Designing a nanobody against a muconolactone isomerase domain

A glutamate sits near the end of a helix, its charged side chain surrounded by alanines, isoleucines and glycines. It marks our site on a muconolactone isomerase domain-containing protein from Actinomycetota, and the binder is a 117-residue nanobody. Every structure and binding outcome here is computed, with nothing measured at the bench.

The target: MLFFVRFDVTQPATVPNADLVETWKREAEAAIGAIEAGAVKHLWKVAGQRVVLAVVDLPTPEDLDRALGGLPIIREMGSGVRTEAVPIYEYTTFAEDLMGGVHGP

The starting nanobody: QVQLVESGGGLVQPGGSLRLSCAASRSIDSFLYMGWYRQAPGKERESVASHDSSGVTYYADSVKGRFTISRDNAKNTVYLQMNSLKPEDTAVYYCTTRRRGSRERSWGQGTQVTVSS

In silico complex, binder last:
């Protein structure tokens, strides 16, 4: 099951920049591991913004929550991280279903 | 450096089963994940299945419902149960991991799986 995930990182006023950088180093390590494990299909840093975009392949929404809850940046700076996630699927699957008479949006 | 040793490959008929093992030379508690990649002749290595330190599993679409990954922490070993094998599953299967803090992956030597009638 595919999810599109957006992470918006806001540095809390009480967190020095050096601490944000150290946390993000641990987050980057976890992210590289998730790509190598196959769970993260695409991962992009938005240029000039503290925003990360991902396409994630996990079996269930519960698995997504477990994966997110384990991320260093969420565990260590959760109040400064907004996460948005939506389930997605291949447009070609939608198109094939539509052309075959299956009702969709 | 972590050493990974795969075993359990072989020749099997379509519809058959094999169980691969990957034994690690160190405690797998420090691993970000343990997983299986495969490489068919003339193709790039592709991810097959993985098990991360949080207990999250991943499977490639081509193997979902047929392959099952599991781990035995006491033996520092990860298993890949491969059922309903197809000729398309023919490849060298590699165990791989990244240790926390490491800049590079560790790879096993690989074990051949051949599915042929």
């Amino acid at each position: 099951m595919l999810f599109f995930v957006r992470f918006d990182v806001t540095q809390p006023a009480t967190v020095p920049n050096a601490d944000l950088v150290e946390t993000w180093k641990r987050e980057a390590e976890a992210a590289i591991g998730a790509i190598e494990a196959g769970a993260v299909k695409h991962l992009w840093k938005v240029a000039g913004q503290r925003v990360v975009l991902a396409v994630v392949d996990l079996p269930t929404p519960e698995d997504l929550d477990r994966a997110l809850g384990g991320l260093p940046i969420i565990r260590e700076m959760g109040s400064g991280v907004r996460t948005e996630a939506v389930p997605i699927y291949e447009y070609t699957t939608f198109a094939e279903d539509l052309m075959g008479g299956v009702h969709g949006p | 450096q972590v050493q990974l040793v795969e075993s359990g490959g072989g020749l099997v008929q379509p519809g058959g089963s094999l169980r691969l093992s990957c034994a690690a030379s160190r405690s797998i508690d420090s691993f970000l994940y343990m997983g299986w990649y495969r490489q068919a002749p003339g193709k790039e290595r592709e991810s097959v299945a993985s098990h991360d330190s949080s207990g999250v599993t991943y499977y490639a679409d081509s193997v979902k419902g047929r392959f099952t990954i599991s781990r035995d922490n006491a033996k520092n070993t990860v298993y890949l149960q491969m059922n309903s094998l197809k000729p398309e599953d023919t490849a060298v299967y590699y165990c791989t991991t990244r240790r926390r803090g490491s800049r590079e992956r560790s790879w096993g030597q690989g074990t051949q799986v051949t599915v042929s009638s």

Numbering runs sequentially along each chain, without an antibody scheme. That glutamate is target E36, and the binder meets it with Y33, Y37, R98 and R105. Each mutant is built on the current lead, the best design so far, and compared with it.

1. The first mutant combines Y33→A and Y58→P. Binder Y33, in CDR1, lies against target G33, E36 and A37 and hydrogen-bonds to E36. Binder Y58, in CDR2, covers target G38, A39, K41 and D57, with a hydrogen bond to K41. If both swaps are introduced, the predicted verdict is severe impairment. The model finds no reliable placement, plausibly because two broad rings and their hydroxyls vanish together.

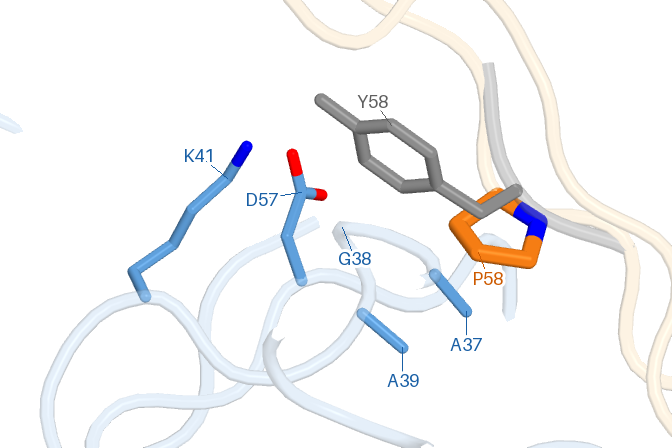
Y58→P laid onto the earlier pose near target G38, A39, K41 and D57, with the old side chain gray, the new one orange and target residues blue. Only one of the repeated predictions is pictured each time, with dashes for its possible hydrogen bonds; the description keeps to bonds found in a majority of the models.

2. Next come L32→V in CDR1 and G101→I in CDR3. Both old residues touch target E29, the leucine by packing and the glycine through a backbone hydrogen bond. The computed verdict is a large loss, with no trustworthy pose. Bulky isoleucine may forbid a backbone shape that glycine allows, though either swap could be responsible.

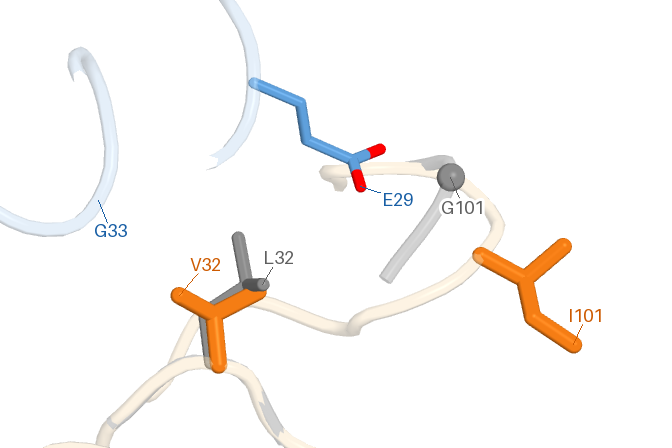
G101→I and L32→V laid onto the earlier pose, with target E29 and G33.

3. Now L32→V, beside target E29, is paired with Y33→F, at the tyrosine bonded to target E36. Under this variant, interaction is predicted to be strongly disfavoured. The binder's position becomes uncertain. Phenylalanine keeps the ring but lacks the hydroxyl, so the missing hydrogen bond is one suspect.

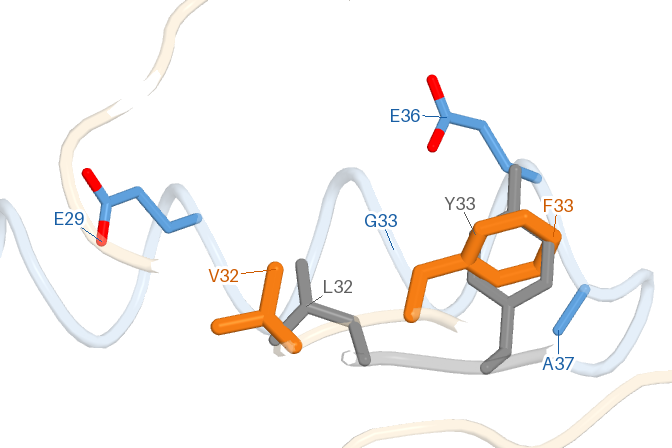
Y33→F and L32→V, with target E29, G33, E36 and A37.

4. L32→V appears again, this time with T57→I in CDR2. The leucine rests on target E29, and the threonine only grazes target L58. The prediction places this mutant above the current lead, so both swaps carry forward. Binder V32 keeps the E29 contact, R100 joins it there, and I57 still just grazes L58. These small shifts do not say which swap helps. Valine is evidently tolerated here, which points to G101→I and Y33→F in the previous two losses.

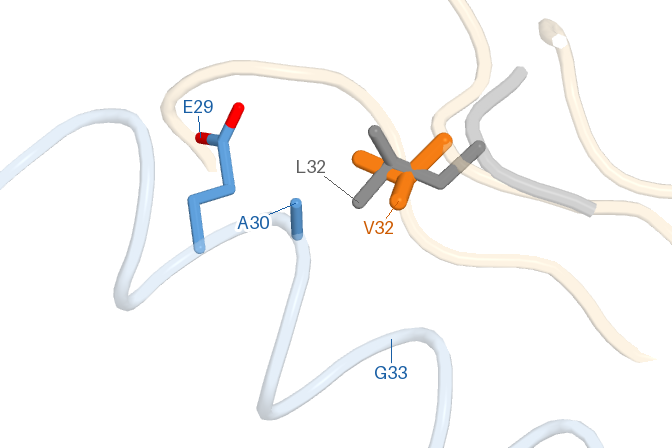
L32→V beside target E29, A30 and G33.

5. R98→M and S102→Y both alter CDR3. The arginine leans on target I32 and forms a salt bridge with E36, while the serine brushes target E29. With these swaps, binding is expected to be badly impaired. No convincing complex emerges. Methionine could supply packing but cannot pair with a carboxylate, a likely cost, and the added tyrosine may also crowd the loop.

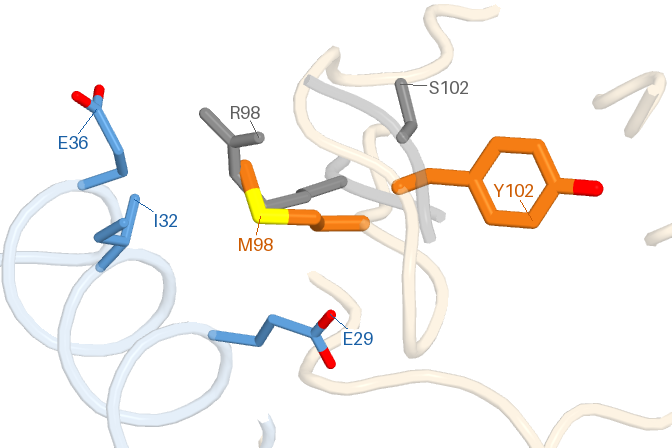
R98→M and S102→Y, with target E29, I32 and E36.

6. V56→S and I57→T make CDR2 more polar. The valine sits against target A67, and the isoleucine skims target L58. The modelled verdict is a heavy loss, without a dependable pose. Threonine was compatible with the starting complex, so suspicion leans toward serine, a poor partner for alanine's methyl group.

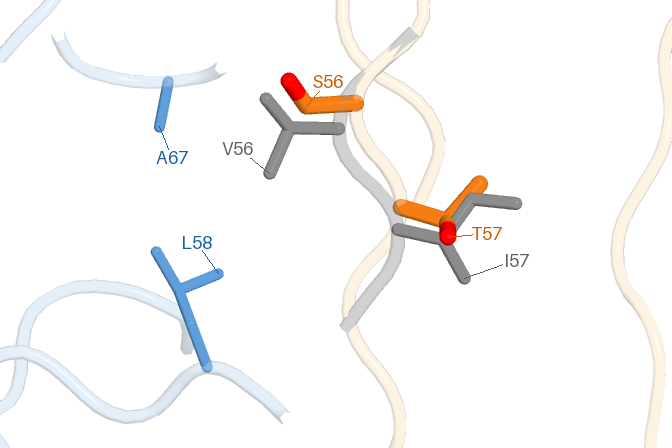
V56→S and I57→T, with target L58 and A67.

7. Y33→K replaces the ring lying over target G33, E36 and A37, and R100→Y replaces an arginine touching target E29. Interaction is predicted to be sharply disfavoured, and the model cannot settle on an arrangement. Lysine could in principle pair with E36, but it probably cannot cover the helix as a flat ring does. The contribution of R100→Y is unresolved.

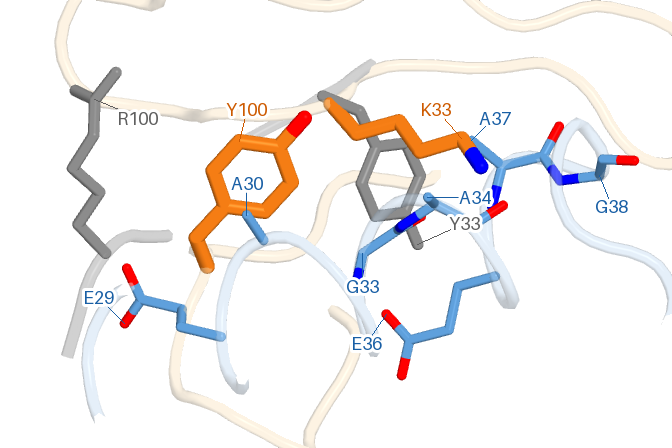
Y33→K and R100→Y laid onto the earlier pose, with target E29, G33, E36 and A37.

8. R100→K and R105→D change two CDR3 arginines, which contact target E29 and E36 respectively. The calculation puts the mutant far below the current lead, with no credible docking. Lysine preserves the charge, whereas aspartate brings a negative charge toward E36. Repulsion is the more natural explanation.

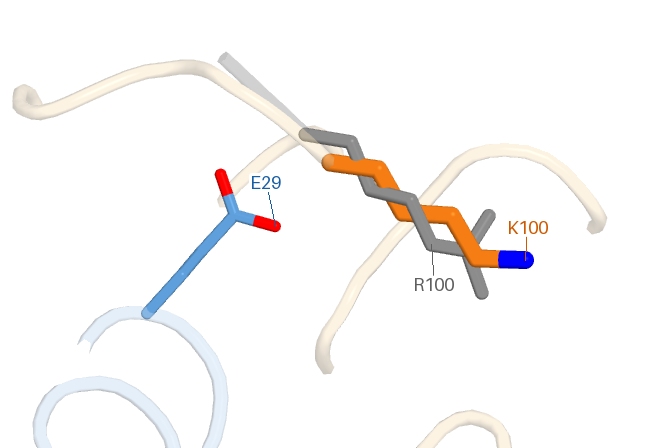
R100→K laid onto the earlier pose beside target E29.

9. Here the swaps are S54→D and Y58→M, both in CDR2. The serine lightly touches target G70, and the tyrosine spans target G38, A39 and D57 while bonding to K41. The predicted verdict is major impairment. The pose is no longer well defined. Methionine offers neither ring nor hydroxyl, although the new aspartate could share the blame.

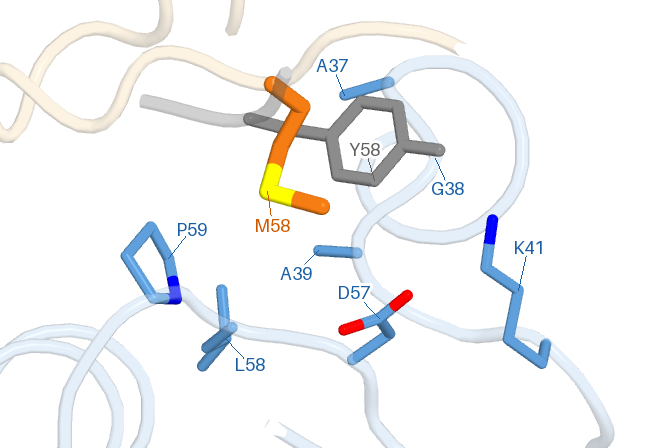
Y58→M, with target G38, A39, K41 and D57.

10. V32→L restores the original residue against target E29, and S102→K replaces a serine at the fringe of that same glutamate. The computed verdict is neutral, and the current lead stays. Binder L32 packs against E29, K102 hardly reaches it, and R100 loses its contact there. A positive charge placed near an acid does not necessarily make a salt bridge.

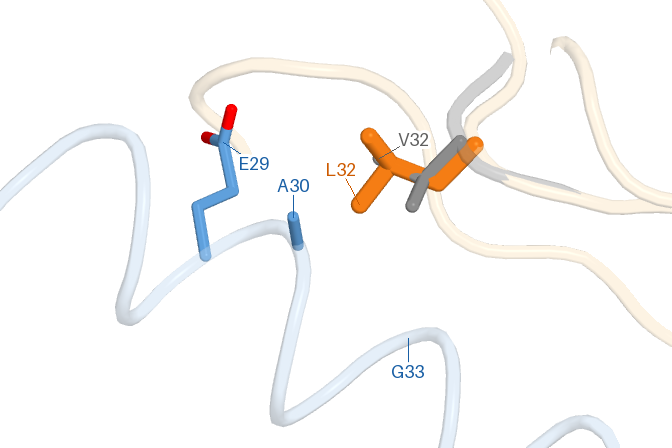
V32→L beside target E29, A30 and G33.

11. S54→R enlarges the residue grazing target G70, and G101→S replaces the glycine whose backbone bonds to target E29. Under this variant, modelled interaction is strongly disfavoured, with no clear binding position. Both substitutions at binder G101 accompany large losses, consistent with a need for glycine's flexibility. Arginine's bulk is another possible cause.

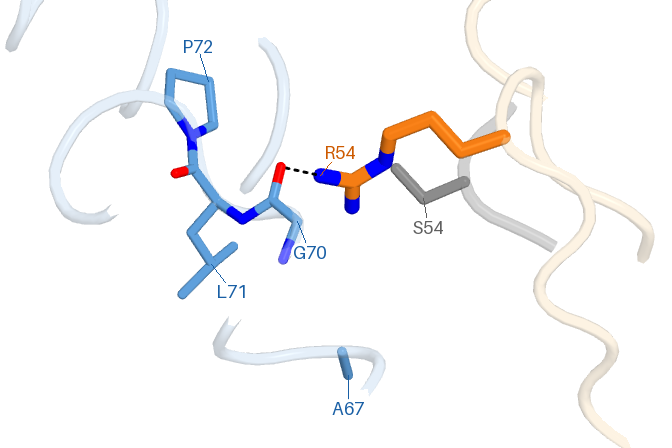
S54→R, with target A67, G70, L71 and P72.

12. V56→I extends the side chain on target A67, while Y58→D replaces the tyrosine bonded to target K41. The prediction falls far below the current lead. No reliable complex forms in the model. Isoleucine is a modest change, but aspartate removes the ring and may be repelled by target D57.

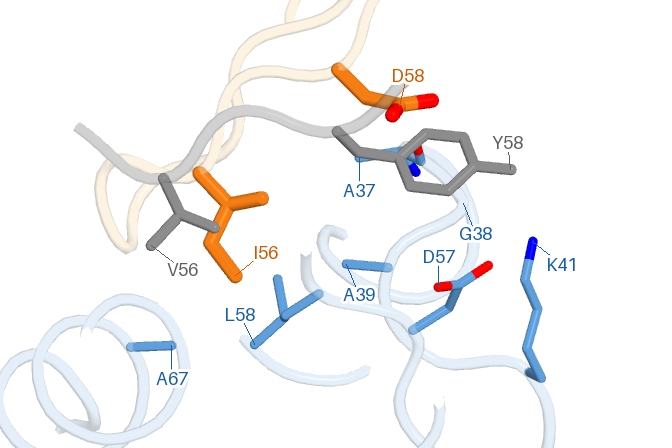
Y58→D and V56→I, with target G38, A39, K41, D57 and A67.

13. S54→M and Y58→N revisit the light touch on target G70 and the broad contact from target G38 to K41. If they are introduced, severe impairment is expected. The placement is again doubtful. Asparagine can form hydrogen bonds but may be too short to replace tyrosine, and methionine's effect cannot be separated out.

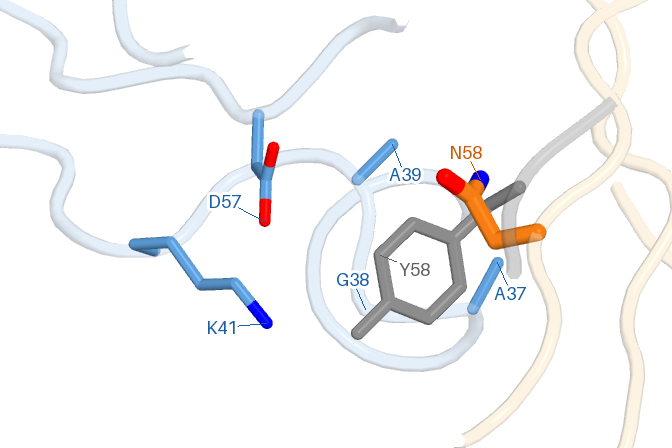
Y58→N, with target G38, A39, K41 and D57.

14. S50→A removes a CDR2 hydroxyl bonded to the backbone of target A37, and I57→L reshapes the residue skimming target L58. The predicted verdict is no real change, so neither is kept. Binder A50 still touches A37, Y58 gains contact with it, and L57 has no consistent target partner. The serine's hydrogen bond seems dispensable, or else the new packing compensates.

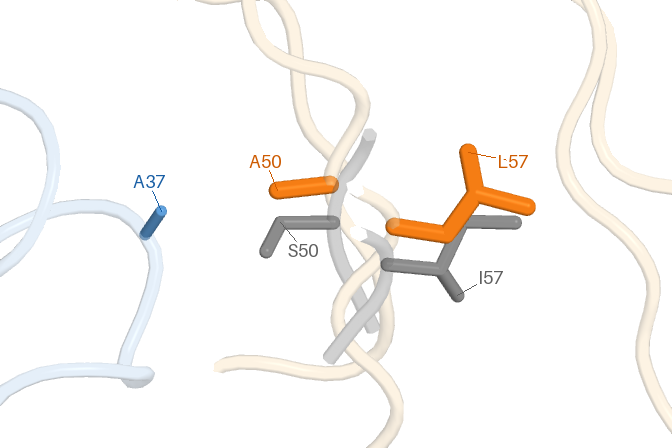
S50→A and I57→L, with target A37.

15. Y33→L and Y58→N replace the tyrosines bonded to target E36 and K41. Interaction is computed to be heavily disfavoured, and the binder finds no convincing seat. Leucine keeps some hydrophobic bulk and asparagine some polarity, but tyrosine's combination of the two is probably what these surfaces suit.

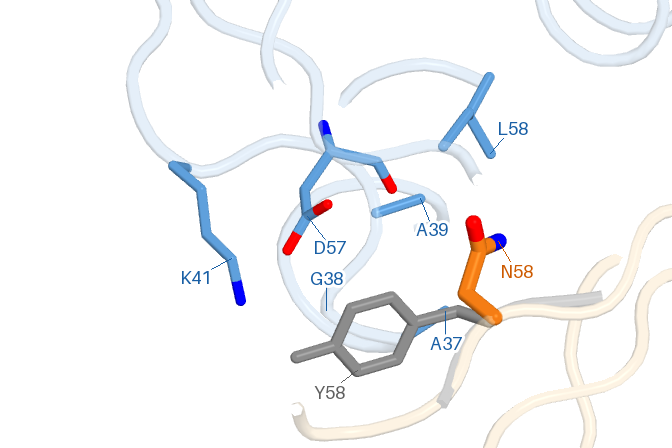
Y58→N laid onto the earlier pose, with target G38, A39, K41 and D57.

16. Y33→F and R105→Y alter two residues touching target E36, the first through a hydrogen bond. The model ranks this mutant far beneath the current lead and cannot place it with confidence. Removing a hydroxyl and a positive charge likely leaves the glutamate short of partners.

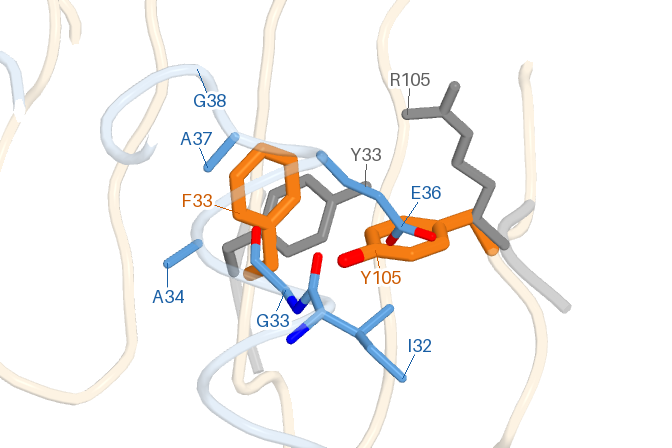
Y33→F and R105→Y laid onto the earlier pose, with target G33, E36 and A37.

17. V32→L, at the target E29 contact, comes with D52→L, at a CDR2 aspartate with no consistent target contact. With these swaps, the predicted verdict is improvement, and both carry forward. Binder L52 packs onto target A34 and A37, and L32 touches G33 as well as E29. Binder R105 gains a hydrogen bond to the E36 backbone, while framework S47 loses one to A37. Leucine suits two alanines better than a carboxylate does, making D52→L the likelier contributor, though it is never tested alone.

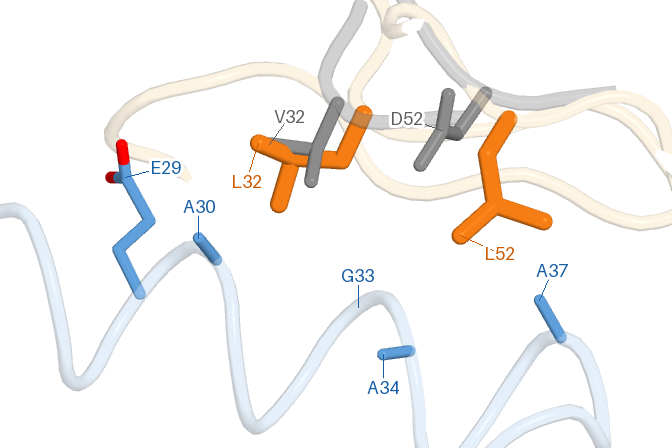
V32→L and D52→L, with target E29, G33, A34 and A37.

18. V56→M lengthens the residue now resting on target R66 and A67, and R100→Y replaces the arginine against target E29. The computed verdict is a loss, so the current lead stays. Binder M56 keeps A67 but trades R66 for L58, Y100 only brushes E29, and S47 regains its bond to A37. Looser contact with E29 or a poorer fit at binder position 56 could explain the drop.

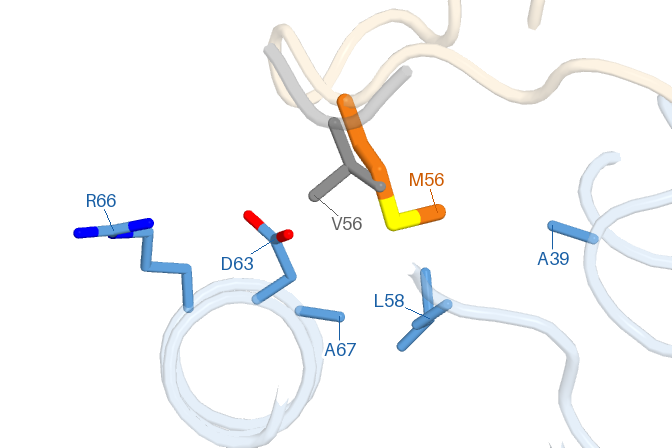
V56→M, with target L58, R66 and A67.

19. V56→Y and Y58→Q change the valine on target R66 and A67 and the tyrosine bonded to target K41. Under this variant, interaction is predicted to be disfavoured, and the swaps are dropped. Binder Y56 merely grazes target D63. Binder Q58 keeps G38 and A39 and bonds to D57 instead of K41, while R105 loses its backbone bond to E36. Glutamine apparently substitutes in part, but the pair gives up packing.

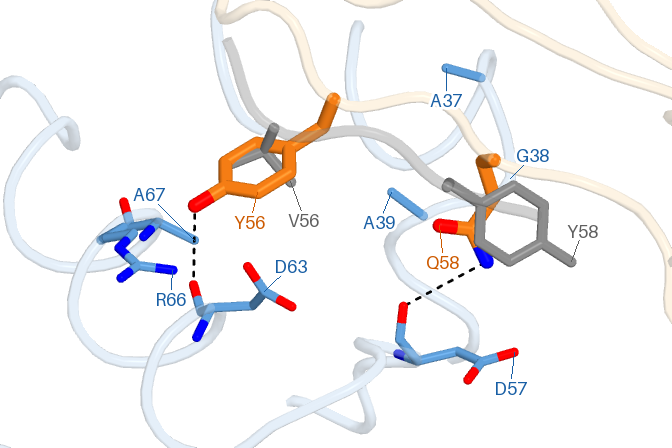
Y58→Q and V56→Y, with target G38, A39, D57, D63, R66 and A67.

The best design is mutant 17, which differs from the start only by D52→L and T57→I. It is predicted to bind far better than the starting nanobody, with moderate confidence in the modelled interface.

Its sequence: QVQLVESGGGLVQPGGSLRLSCAASRSIDSFLYMGWYRQAPGKERESVASHLSSGVIYYADSVKGRFTISRDNAKNTVYLQMNSLKPEDTAVYYCTTRRRGSRERSWGQGTQVTVSS

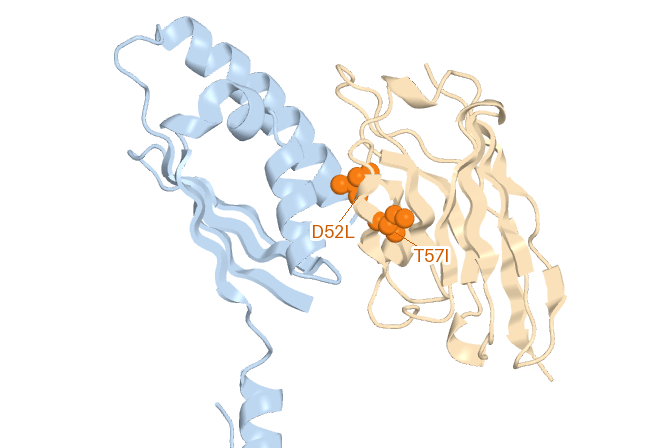
The final complex, with the target pale blue, the binder pale orange and the side chains that differ from the start as orange spheres.

So what does this target want? The predictions favour surrounding target E36 with hydrogen-bonding tyrosines, binder Y33 and Y37, and positive partners, R98 and R105. They favour a second anchor in binder Y58, spread across target G38 and A39 and bonded to K41, while framework K64 pairs with target D57. Binder Y37 and K64 are never varied, so their roles rest on the structure alone.

Around these anchors, the predictions favour aliphatic side chains: leucine at binder 52 over target A34 and A37, valine at 56 against R66 and A67, and leucine or valine at 32. Isoleucine or leucine serves at binder 57, although it contributes little direct contact. Beside target E29, they favour keeping binder R100 and G101.

The changes to avoid, on these predictions, are replacing Y33 or Y58, taking positive charge away from target E36, bringing acids toward target E36 or D57, and adding a side chain at binder 101. Every mutant that changes binder S54 also fares badly, always alongside another suspect swap. Since all the swaps come in pairs, each single-position preference remains an inference.